# An Antibody Fv on a Molybdenum Cofactor Biosynthesis Protein, Residue by Residue

The target is a bacterial molybdenum cofactor biosynthesis protein; the sequence shown may be one domain of it.

Target sequence: MKIIKLEWRRLTQGGKTCDRCSDTGWEVRRAASELRKLGWEVLLEEIPLDEESLDQSNIILINGVPIEEILPGAQKSESCCASCGEMLGAPVMCRTVQYNGTTHEAIPASMIMEAAALCKEEFSE

Starting VH and VL, each chain numbered sequentially from its first residue: VH: EVQLVESGGGLVQPGGSLRLSCAASGFSIKTFQMHWVRQAPGKGLEWVASILFLVGRTSYADSVKGRFTISADTSKNTAYLQMNSLRAEDTAVYYCARYDYLGRAYWGQGTLVTVSS VL: DIQMTQSPSSLSASVGDRVTITCRASQSISYSLAWYQQKPGKAPKLLIYSANRLESGVPSRFSGSRSGTDFTLTISSLQPEDFATYYCQQSFSKPLTFGQGTKVEIK

The predicted pose of the binder on its target:
């Protein structure tokens, strides 16, 4: 059985997360479910952030490592984020991940599962 | 308490080889990126190499590619830098550094490498 | 490769002065910038991460800011123990690169 810690960090305000982060949240939960069906033990953590930690919003970590560091040729990037801008009342740039020629504002479950499959070390407490 | 202890520095002739060690304590190197950064006497900081243990990926500065190899033994919680074909310009204090996902580096005290004929 | 242009290369200031050091990145690096303090014979010490976040245990007289690709470290009231060389570093992409350093001398 493979053991991983899957962490998703997202900006919240008043208990709400912006649309981009909400979309990623569904993908994260789907990825955790699919990995568990394959016999993996998945320790899922969803970490709410305040606006002081905006730079960390929509980060997905496997065993403490961002998925853009795991996926070969992936790069962190940013784009203008209308939904976070509306939530915070100011223009903001939010995290995206560039991978295989595509910029991903919401991180698909397939990328999370691909990243998990590349990991050579199990999570240990 | 987080601690990084570098060792293995010394005097070596050009063309020689040297292996540096970085013993980590207070954290597991598996969950961080381990890096080597060097500082030539009287000069600034230069990134040298990194290893991401989770996927076994290494990266090198152009100045050392093909000559230096970063590695680790996670059972000993220790990172290494194998330095071959050493040149005078490799003379520096070599720091081991732990980077987290926010790009925060925490440094050892360094080990001096002198390459001189 | 991302070039980090740091200025000034050195400065002299009196205790109590406000000191400002700048770094410019050759391209966007988002908030992936850290500031380090290095005293002679010592390893660098982290002051600021994510461009504007104060590391735990660092005095509140230190602060960082970002405007586009321009980054600033500010010491609001210089103290005798702040004599050091300061470096910025980007962690946006490899190779990781440092500014050339700013030596702060106390008058």
């Amino acid at each position: 059985m493979k053991i991983i810690k899957l962490e998703w960090r997202r900006l919240t305000q008043g208990g709400k997360t912006c649309d981009r982060c909400s979309d990623t949240g569904w993908e994260v939960r789907r990825a955790a479910s699919e990995l568990r069906k394959l016999g993996w033990e998945v320790l899922l953590e969803e970490i709410p952030l305040d606006e002081e930690s905006l730079d960390q919003s929509n980060i997905i970590l496997i065993n403490g490592v961002p998925i853009e560091e795991i996926l070969p040729g992936a790069q962190k990037s940013e784009s203008c984020c209308a939904s976070c801008g509306e939530m915070l009342g100011a223009p903001v740039m939010c995290r995206t991940v560039q991978y295989n020629g595509t910029t991903h504002e919401a991180i698909p479950a397939s990328m999370i599962m691909e990243a998990a499959a590349l990991c050579k070390e199990e999570f240990s407490e | 308490e987080v601690q990084l202890v570098e060792s293995g520095g010394g005097l070596v002739q050009p063309g020689g080889s040297l292996r540096l060690s970085c013993a980590a304590s207070g954290f597991s190197i598996k969950t961080f990126q381990m890096h080597w950064v060097r500082q030539a006497p009287g000069k600034g900081l230069e990134w040298v190499a990194s290893i991401l243990f989770l996927v076994g990926r290494t990266s090198y500065a152009d100045s050392v590619k093909g000559r230096f190899t970063i590695s680790a033994d996670t059972s000993k919680n220790t990172a290494y830098l194998q330095m071959n074909s050493l040149r005078a310009e490799d003379t520096a204090v070599y720091y081991c550094a732990r980077y987290d996902y926010l790009g925060r580096a925490y440094w050892g005290q360094g080990t001096l490498v002198t390459v001189s004929s | 490769d991302i070039q980090m242009t740091q200025s000034p290369s050195s400065l002299s200031a009196s205790v109590g002065d406000r000191v400002t050091i700048t770094c410019r990145a050759s391209q966007s690096i988002s908030y992936s910038l850290a500031w380090y303090q290095q005293k002679p014979g010592k390893a660098p010490k982290l002051l600021i991460y994510s461009a504007n976040r104060l590391e735990s245990g660092v005095p509140s007289r230190f602060s960082g800011s970002r405007s586009g690709t321009d980054f600033t470290l500010t010491i609001s009231s210089l103290q005798p123990e702040d004599f050091a060389t300061y470096y910025c570093q980007q962690s946006f992409s490899k190779p990781l690169t440092f500014g050339q350093g700013t030596k702060v001398e106390i008058k």

Nothing here was measured: the structures are computed, and each change in binding reflects how a structure prediction model scores that variant's interface.

## VH CDR2: arginine 57

The first round makes one substitution, VH arginine 57 to tyrosine. It is computed to be strongly unfavorable, and the reference stays as it was. Arg57 sits in CDR2, where its side chain hydrogen bonds to the backbone of target Glu69 and Ile70. With Tyr57 the model cannot settle the interface, so no replacement contacts can be read. The likely reason is that an uncharged aromatic ring does not stand in for arginine's long, charged, hydrogen-bonding side chain.

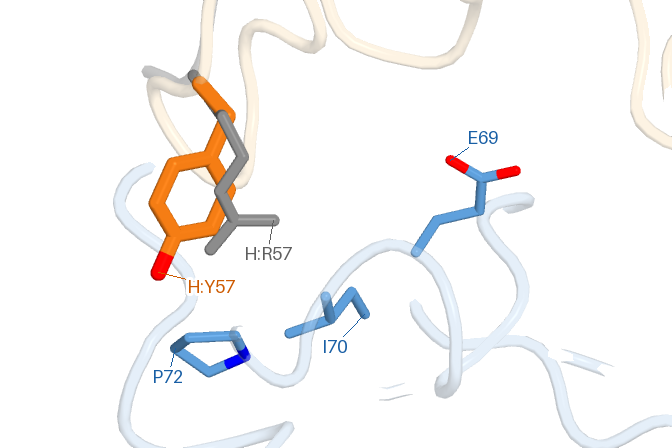
VH arginine 57 to tyrosine, laid onto the reference's pose, with the old side chain in gray, the new one in orange and target Glu69, Ile70 and Pro72 in blue. Here and below, any dashes link polar atoms that lie close in one sampled model; the text goes by what most predictions agree on, which may be fewer bonds.

## VH leucines 54 and 102, with VL CDR3

The next round combines VH leucine 54 to tyrosine, VH leucine 102 to isoleucine and VL phenylalanine 92 to tryptophan. The modelled interaction gets weaker, and none of the three is kept. In the reference, Leu54 of CDR2 packs against target Asn63, Val65, Ile70, Cys119 and Glu121. Tyr54 keeps only Asn63 and Glu121 from that group, though the backbone hydrogen bond between position 54 and target Lys120 survives. Ile102 still packs on target Gln56. Trp92 stays against target Lys76, adds Ser77 and gains a hydrogen bond from its own backbone to Lys76, while neighboring VL Ser32 loses its hydrogen bond to Lys76. The lost nonpolar contacts at position 54 may explain the result, but the round cannot separate them from the change at 92.

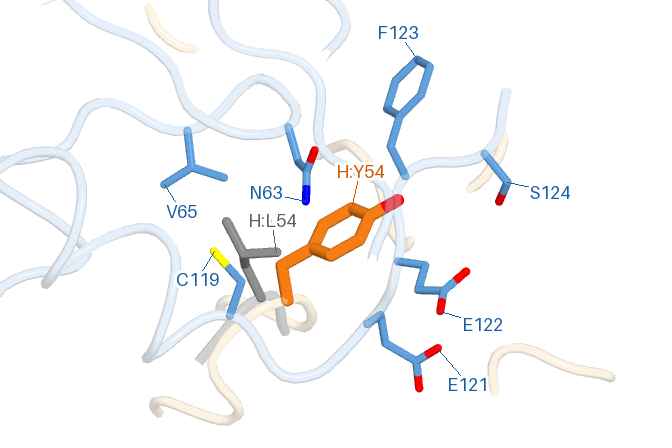
VH leucine 54 to tyrosine, with target Asn63, Val65, Cys119, Glu121, Glu122, Phe123 and Ser124.

VH leucine 102 to isoleucine is then tried alone. The calculation sees essentially no difference, and the reference keeps its leucine. This CDR3 residue packs on target Gln56 before and after. The two side chains are similar in size and equally nonpolar, which probably accounts for the tie. It also makes this substitution an unlikely source of the previous round's loss.

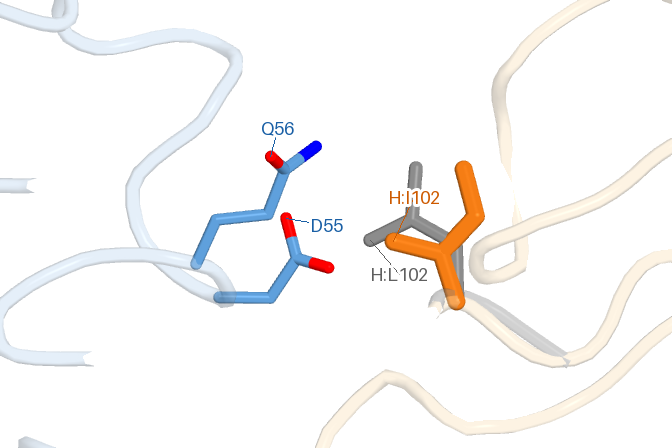
VH leucine 102 to isoleucine, with target Asp55 and Gln56.

## The VL patch around target Lys76

Three substitutions follow together: VH glycine 56 to histidine, VL serine 32 to phenylalanine and VL phenylalanine 92 to glutamate. The set comes out behind in the prediction and is dropped. His56 does make new contacts, packing on target Lys120 and hydrogen bonding to Glu121. On the light chain, Phe32 exchanges the serine's hydrogen bond to Lys76 for packing on the same residue, and Glu92 has only marginal contact with Gln75 and Lys76, where Phe92 had packed. VH Val55 also loses its contact with Ile70. An acidic side chain beside a lysine looks sensible on paper, yet no close pairing forms in the model. Which substitution does the harm remains open.

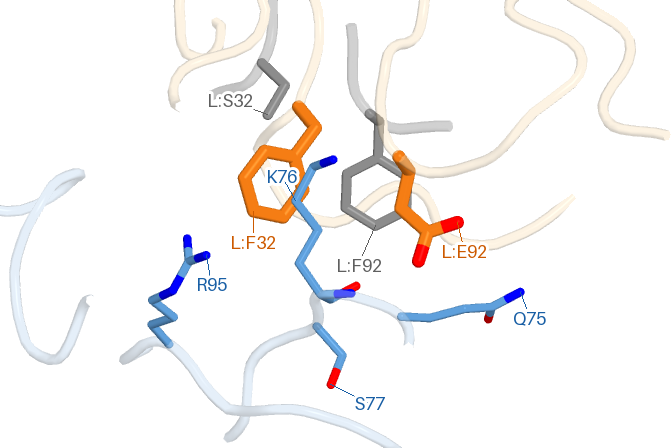
VL serine 32 to phenylalanine and VL phenylalanine 92 to glutamate, with target Gln75, Lys76, Ser77 and Arg95.

## VH CDR3: tyrosine 101, with the VL loops

This round changes VH tyrosine 101 to glutamate, VL serine 30 to aspartate and VL serine 50 to tryptophan. The combination is heavily disfavored by the calculation, so the reference is unchanged. Tyr101 packs on target Arg9, Ile59, Leu61 and Pro66 and hydrogen bonds to Arg9 and Gln56. Ser30 and Ser50 hydrogen bond to target Glu78 and Asp55 respectively. None of the new side chains is placed reliably. Glutamate has no ring to cover the nonpolar residues, and Asp30 would bring negative charge towards Glu78; either could contribute, as could the much larger Trp50.

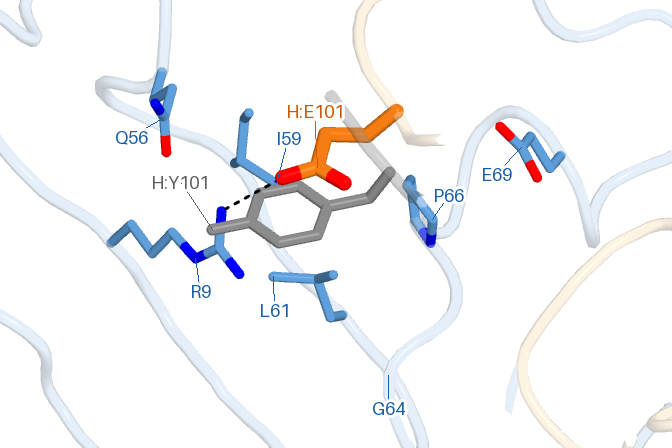
VH tyrosine 101 to glutamate, with target Arg9, Gln56, Ile59, Leu61, Gly64, Pro66 and Glu69.

Position 101 is revisited with the opposite charge: VH tyrosine 101 to arginine, alongside VL serine 28 to leucine and VL arginine 53 to proline. Again the modelled interaction gets much weaker, and the set is not carried forward. Arg101 would put a positive charge near target Arg9, and Pro53 cannot form the salt bridge that Arg53 makes with target Asp55. Ser28 had only slight contact with Glu78 to begin with. The prediction is too uncertain to show where the new side chains go, so these remain plausible, unseparated causes.

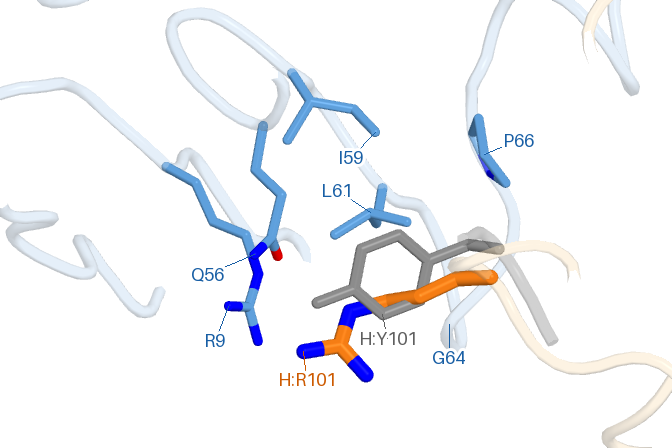
VH tyrosine 101 to arginine, with target Arg9, Gln56, Ile59, Leu61, Gly64 and Pro66.

## VH CDR2 once more

VH arginine 57 to proline, VH leucine 102 to threonine and VL phenylalanine 92 to tryptophan are tested as a group. They are computed to be far less favorable than the reference, which stands. Proline has no side chain able to make Arg57's hydrogen bonds to the backbone of Glu69 and Ile70, a probable contributor given what tyrosine did there alone. Threonine at 102 is smaller and more polar than the leucine that packs on Gln56. No new contacts can be read with confidence, and the group leaves the individual effects of Thr102 and Trp92 unknown.

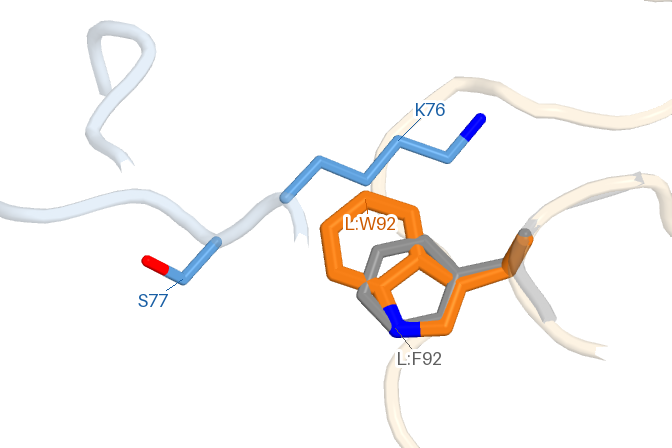
VL phenylalanine 92 to tryptophan, laid onto the reference's pose, with target Lys76 and Ser77.

The following round isolates VH leucine 54 to threonine. It falls far behind in the prediction, and leucine stays. Threonine is smaller and more polar, so it is probably a poor match for the nonpolar neighbors Leu54 packs against, notably target Val65 and Ile70. The model no longer gives a dependable position for residue 54. With nothing else changed, the loss belongs to this substitution.

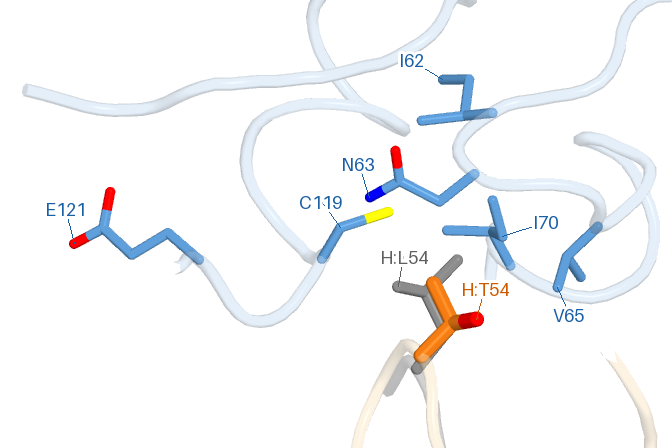
VH leucine 54 to threonine, with target Ile62, Asn63, Val65, Ile70, Cys119 and Glu121.

## VL CDR3: position 92

Here the single substitution is VL phenylalanine 92 to glutamine. It is favored by the calculation and becomes part of the reference. Phe92 had packed on target Lys76; Gln92 instead uses its side chain to hydrogen bond to the backbone of Lys76. An uncharged polar side chain that can form this bond seems to suit the spot better than a ring lying against a lysine.

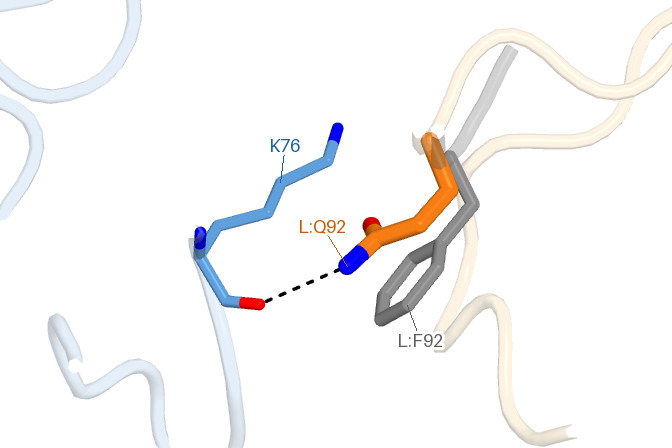
VL phenylalanine 92 to glutamine, with target Lys76.

## VH CDR1 and the tip of CDR2

Building on Gln92, this round joins VH threonine 31 to asparagine, VH glutamine 33 to serine and VH phenylalanine 53 to tyrosine. The trio comes out ahead in the prediction, and all three are carried forward. Asn31 hydrogen bonds through its side chain to the backbone of target Asn63, which Thr31 had only grazed. Tyr53 packs on target Lys120, where Phe53 had packed on Glu121. Ser33, by contrast, gives up Gln33's hydrogen bond to target Glu69 and makes no lasting contact of its own. The new polar contact at 31 is a reasonable explanation for the gain, but the three effects are not separated.

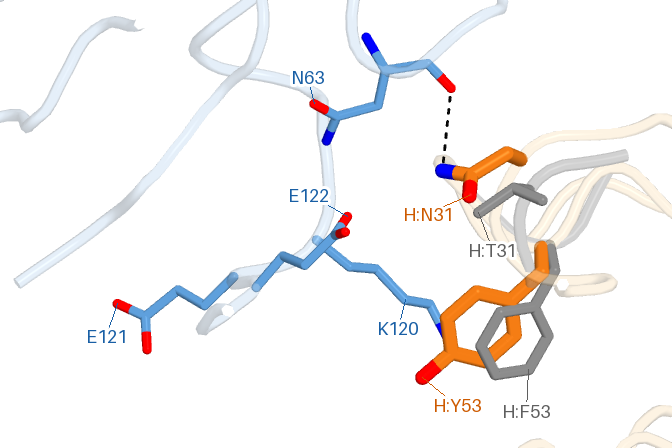
VH threonine 31 to asparagine and VH phenylalanine 53 to tyrosine, with target Asn63, Lys120, Glu121 and Glu122.

## VH CDR3: position 102

VH leucine 102 to valine is tried by itself. It makes no real difference to the computed interaction, and leucine is retained. Val102 still packs on target Gln56, as leucine and isoleucine do. This contact apparently needs a nonpolar side chain more than it needs a particular shape.

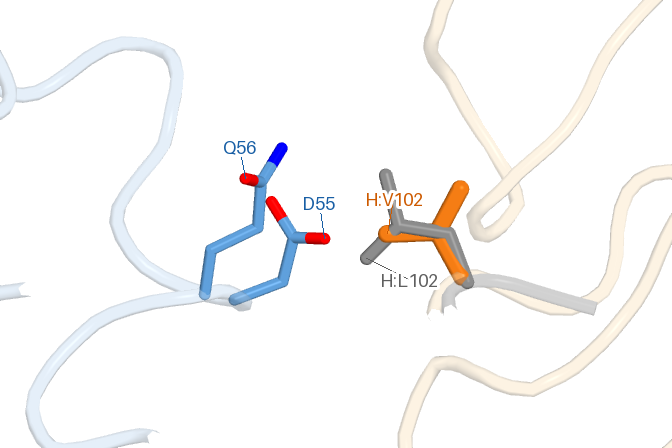
VH leucine 102 to valine, with target Asp55 and Gln56.

## The VH CDR2 core: positions 52, 54 and 57

Three CDR2 residues now change at once: VH leucine 52 to methionine, VH leucine 54 to tyrosine and VH arginine 57 to tyrosine. The calculation disfavors the set by a wide margin, and the reference holds. Leu52 packs on target Val65 and Glu69, next to the contacts of Leu54 and Arg57. None of the replacements can be positioned with confidence. Tyr57 was costly alone in the earlier background, so it may account for much of this loss; the share due to Met52 or Tyr54 is unclear.

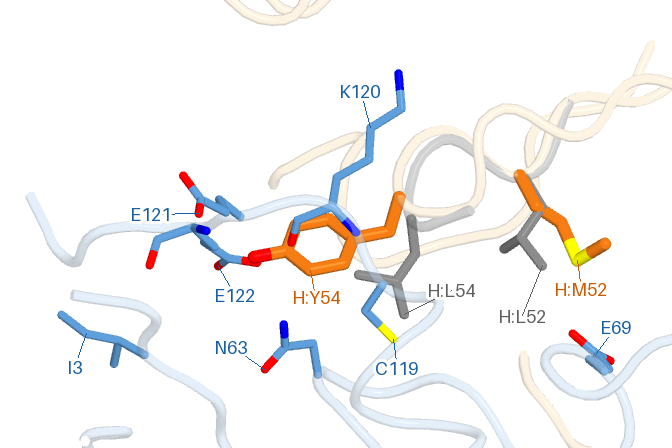
VH leucine 54 to tyrosine and VH leucine 52 to methionine, laid onto the reference's pose, with target Ile3, Asn63, Glu69, Cys119, Lys120, Glu121 and Glu122.

The next set is VH leucine 52 to methionine, VH leucine 54 to alanine and VL tyrosine 31 to proline. It is computed to be markedly unfavorable and is discarded. This time the contacts can be read. Met52 keeps both of leucine's partners, Val65 and Glu69. Ala54 keeps Val65 and the backbone hydrogen bond with Lys120 but loses Asn63, Ile70 and Cys119. Pro31 gives up Tyr31's packing on target Asp55, and VH Val55 loses Leu118. Alanine is probably too small to fill leucine's place, though Pro31 may share the blame.

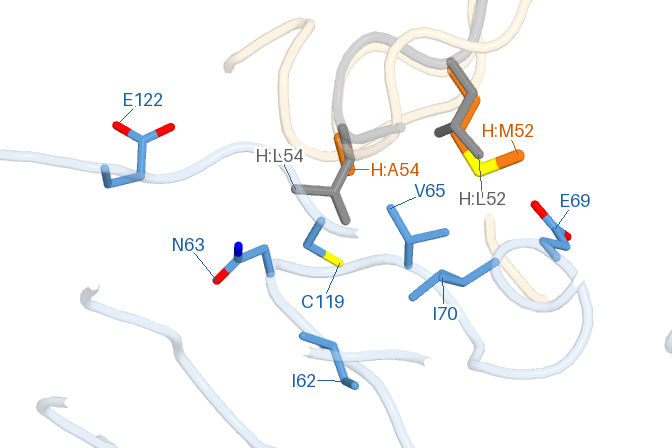
VH leucine 54 to alanine and VH leucine 52 to methionine, with target Ile62, Asn63, Val65, Glu69, Ile70, Cys119 and Glu122.

VH leucine 54 to arginine comes next, on its own. The modelled interaction becomes much weaker, and leucine remains. Acidic target residues lie nearby, but any attraction to them evidently does not make up for the loss. A charged side chain is likely a poor substitute among Val65, Ile70 and Cys119.

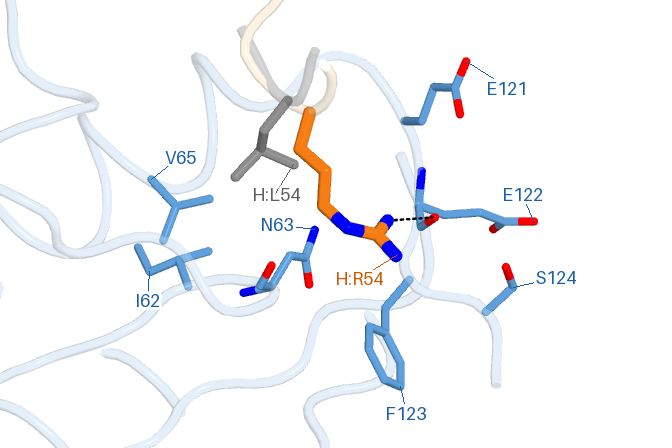
VH leucine 54 to arginine, with target Ile62, Asn63, Val65, Glu121, Glu122, Phe123 and Ser124.

A further round pairs VH leucine 52 to phenylalanine and VH leucine 54 to proline with VH tyrosine 101 to serine. It lands far behind the reference and is rejected. Proline at 54 lacks the backbone hydrogen that other residues offer, and Ser101 has no ring to pack on Ile59, Leu61 and Pro66. Both are plausible causes; the effect of Phe52 cannot be told apart from them.

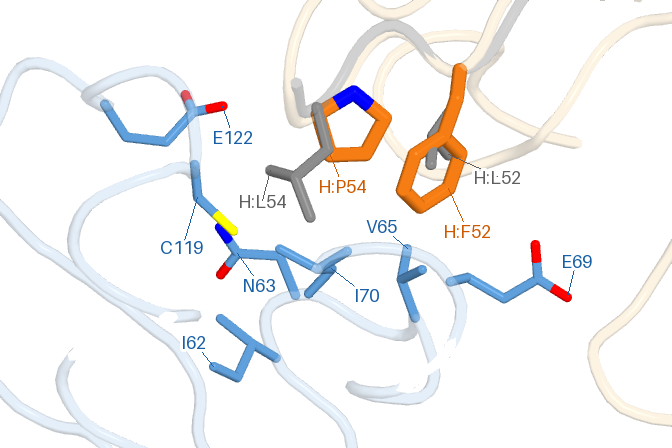
VH leucine 54 to proline and VH leucine 52 to phenylalanine, with target Ile62, Asn63, Val65, Glu69, Ile70, Cys119 and Glu122.

## CDR1 of both chains

This round brings together VH lysine 30 to arginine, VL serine 30 to valine and VL tyrosine 31 to serine. The modelled interaction gets stronger, and all three enter the reference. Arg30 forms a salt bridge with target Glu122, which Lys30 had scarcely reached. Val30 trades serine's hydrogen bond to target Glu78 for packing on Lys76, Ser77 and Glu78. Ser31 loses Tyr31's packing on Asp55, and VH Tyr101 loses its hydrogen bond to Gln56. The new charge pairing and broader VL packing may outweigh those losses, but the individual contributions are unresolved.

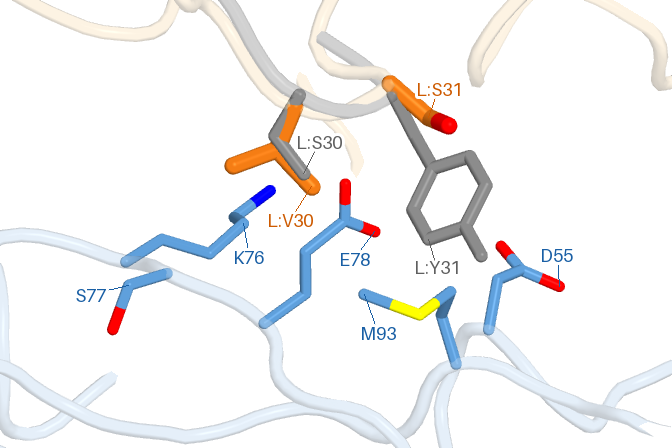
VL serine 30 to valine and VL tyrosine 31 to serine, with target Asp55, Lys76, Ser77, Glu78 and Met93.

## The resulting interface

No further substitutions follow, so this reference is the overall best. It is predicted to be far better than the starting design, with a confidently modelled interface.

Final VH and VL: VH: EVQLVESGGGLVQPGGSLRLSCAASGFSIRNFSMHWVRQAPGKGLEWVASILYLVGRTSYADSVKGRFTISADTSKNTAYLQMNSLRAEDTAVYYCARYDYLGRAYWGQGTLVTVSS VL: DIQMTQSPSSLSASVGDRVTITCRASQSIVSSLAWYQQKPGKAPKLLIYSANRLESGVPSRFSGSRSGTDFTLTISSLQPEDFATYYCQQSQSKPLTFGQGTKVEIK

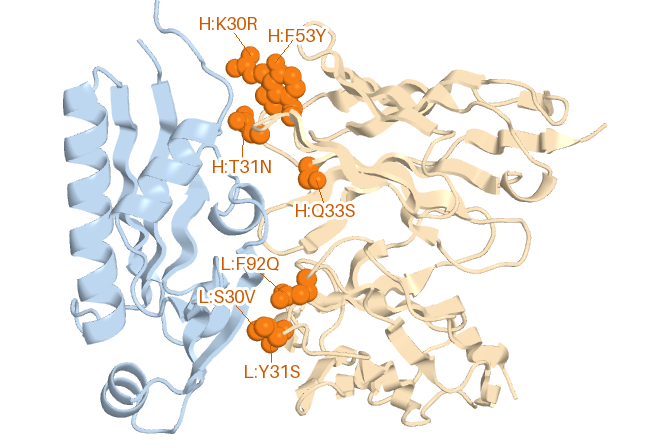
The whole final complex, with the target in pale blue, the binder in pale orange and the side chains that differ from the start as orange spheres.

## What this target wants from a binder

The predictions favor a nonpolar anchor at VH 54, and leucine is the best residue tried there. Threonine and arginine each cause a large predicted loss alone, while tyrosine, alanine and proline appear only in sets that lose. The backbone hydrogen bond to Lys120 is not enough: it persists with tyrosine and alanine, and those sets still fall behind.

Arginine is favored at VH 57, where it reaches the backbone of Glu69 and Ile70. Tyrosine alone is strongly disfavored, and proline fails within a set. At VH 101, tyrosine offers both a ring for Ile59, Leu61 and Pro66 and a polar group for Arg9. Glutamate, arginine and serine all sit in heavily disfavored sets, so keeping tyrosine is prudent rather than proven. VH 102 is more tolerant: leucine, isoleucine and valine are nearly interchangeable against Gln56, while threonine is untested alone.

Near Lys76, the clearest lesson is glutamine at VL 92, favored by itself. Around it, valine at VL 30 and arginine at VH 30 arrive in one favored set, and asparagine at VH 31 and tyrosine at VH 53 in another. They are worth keeping, with their separate value still unknown.

The predictions give reason to avoid small, polar or charged replacements at VH 54 and any loss of Arg57. Caution also extends to VH Leu52 and to VL Ser50 and Arg53, which contact Asp55: their replacements were tried only in losing sets, so the harm is not pinned on them. The most informative next step would be to test the grouped substitutions one at a time.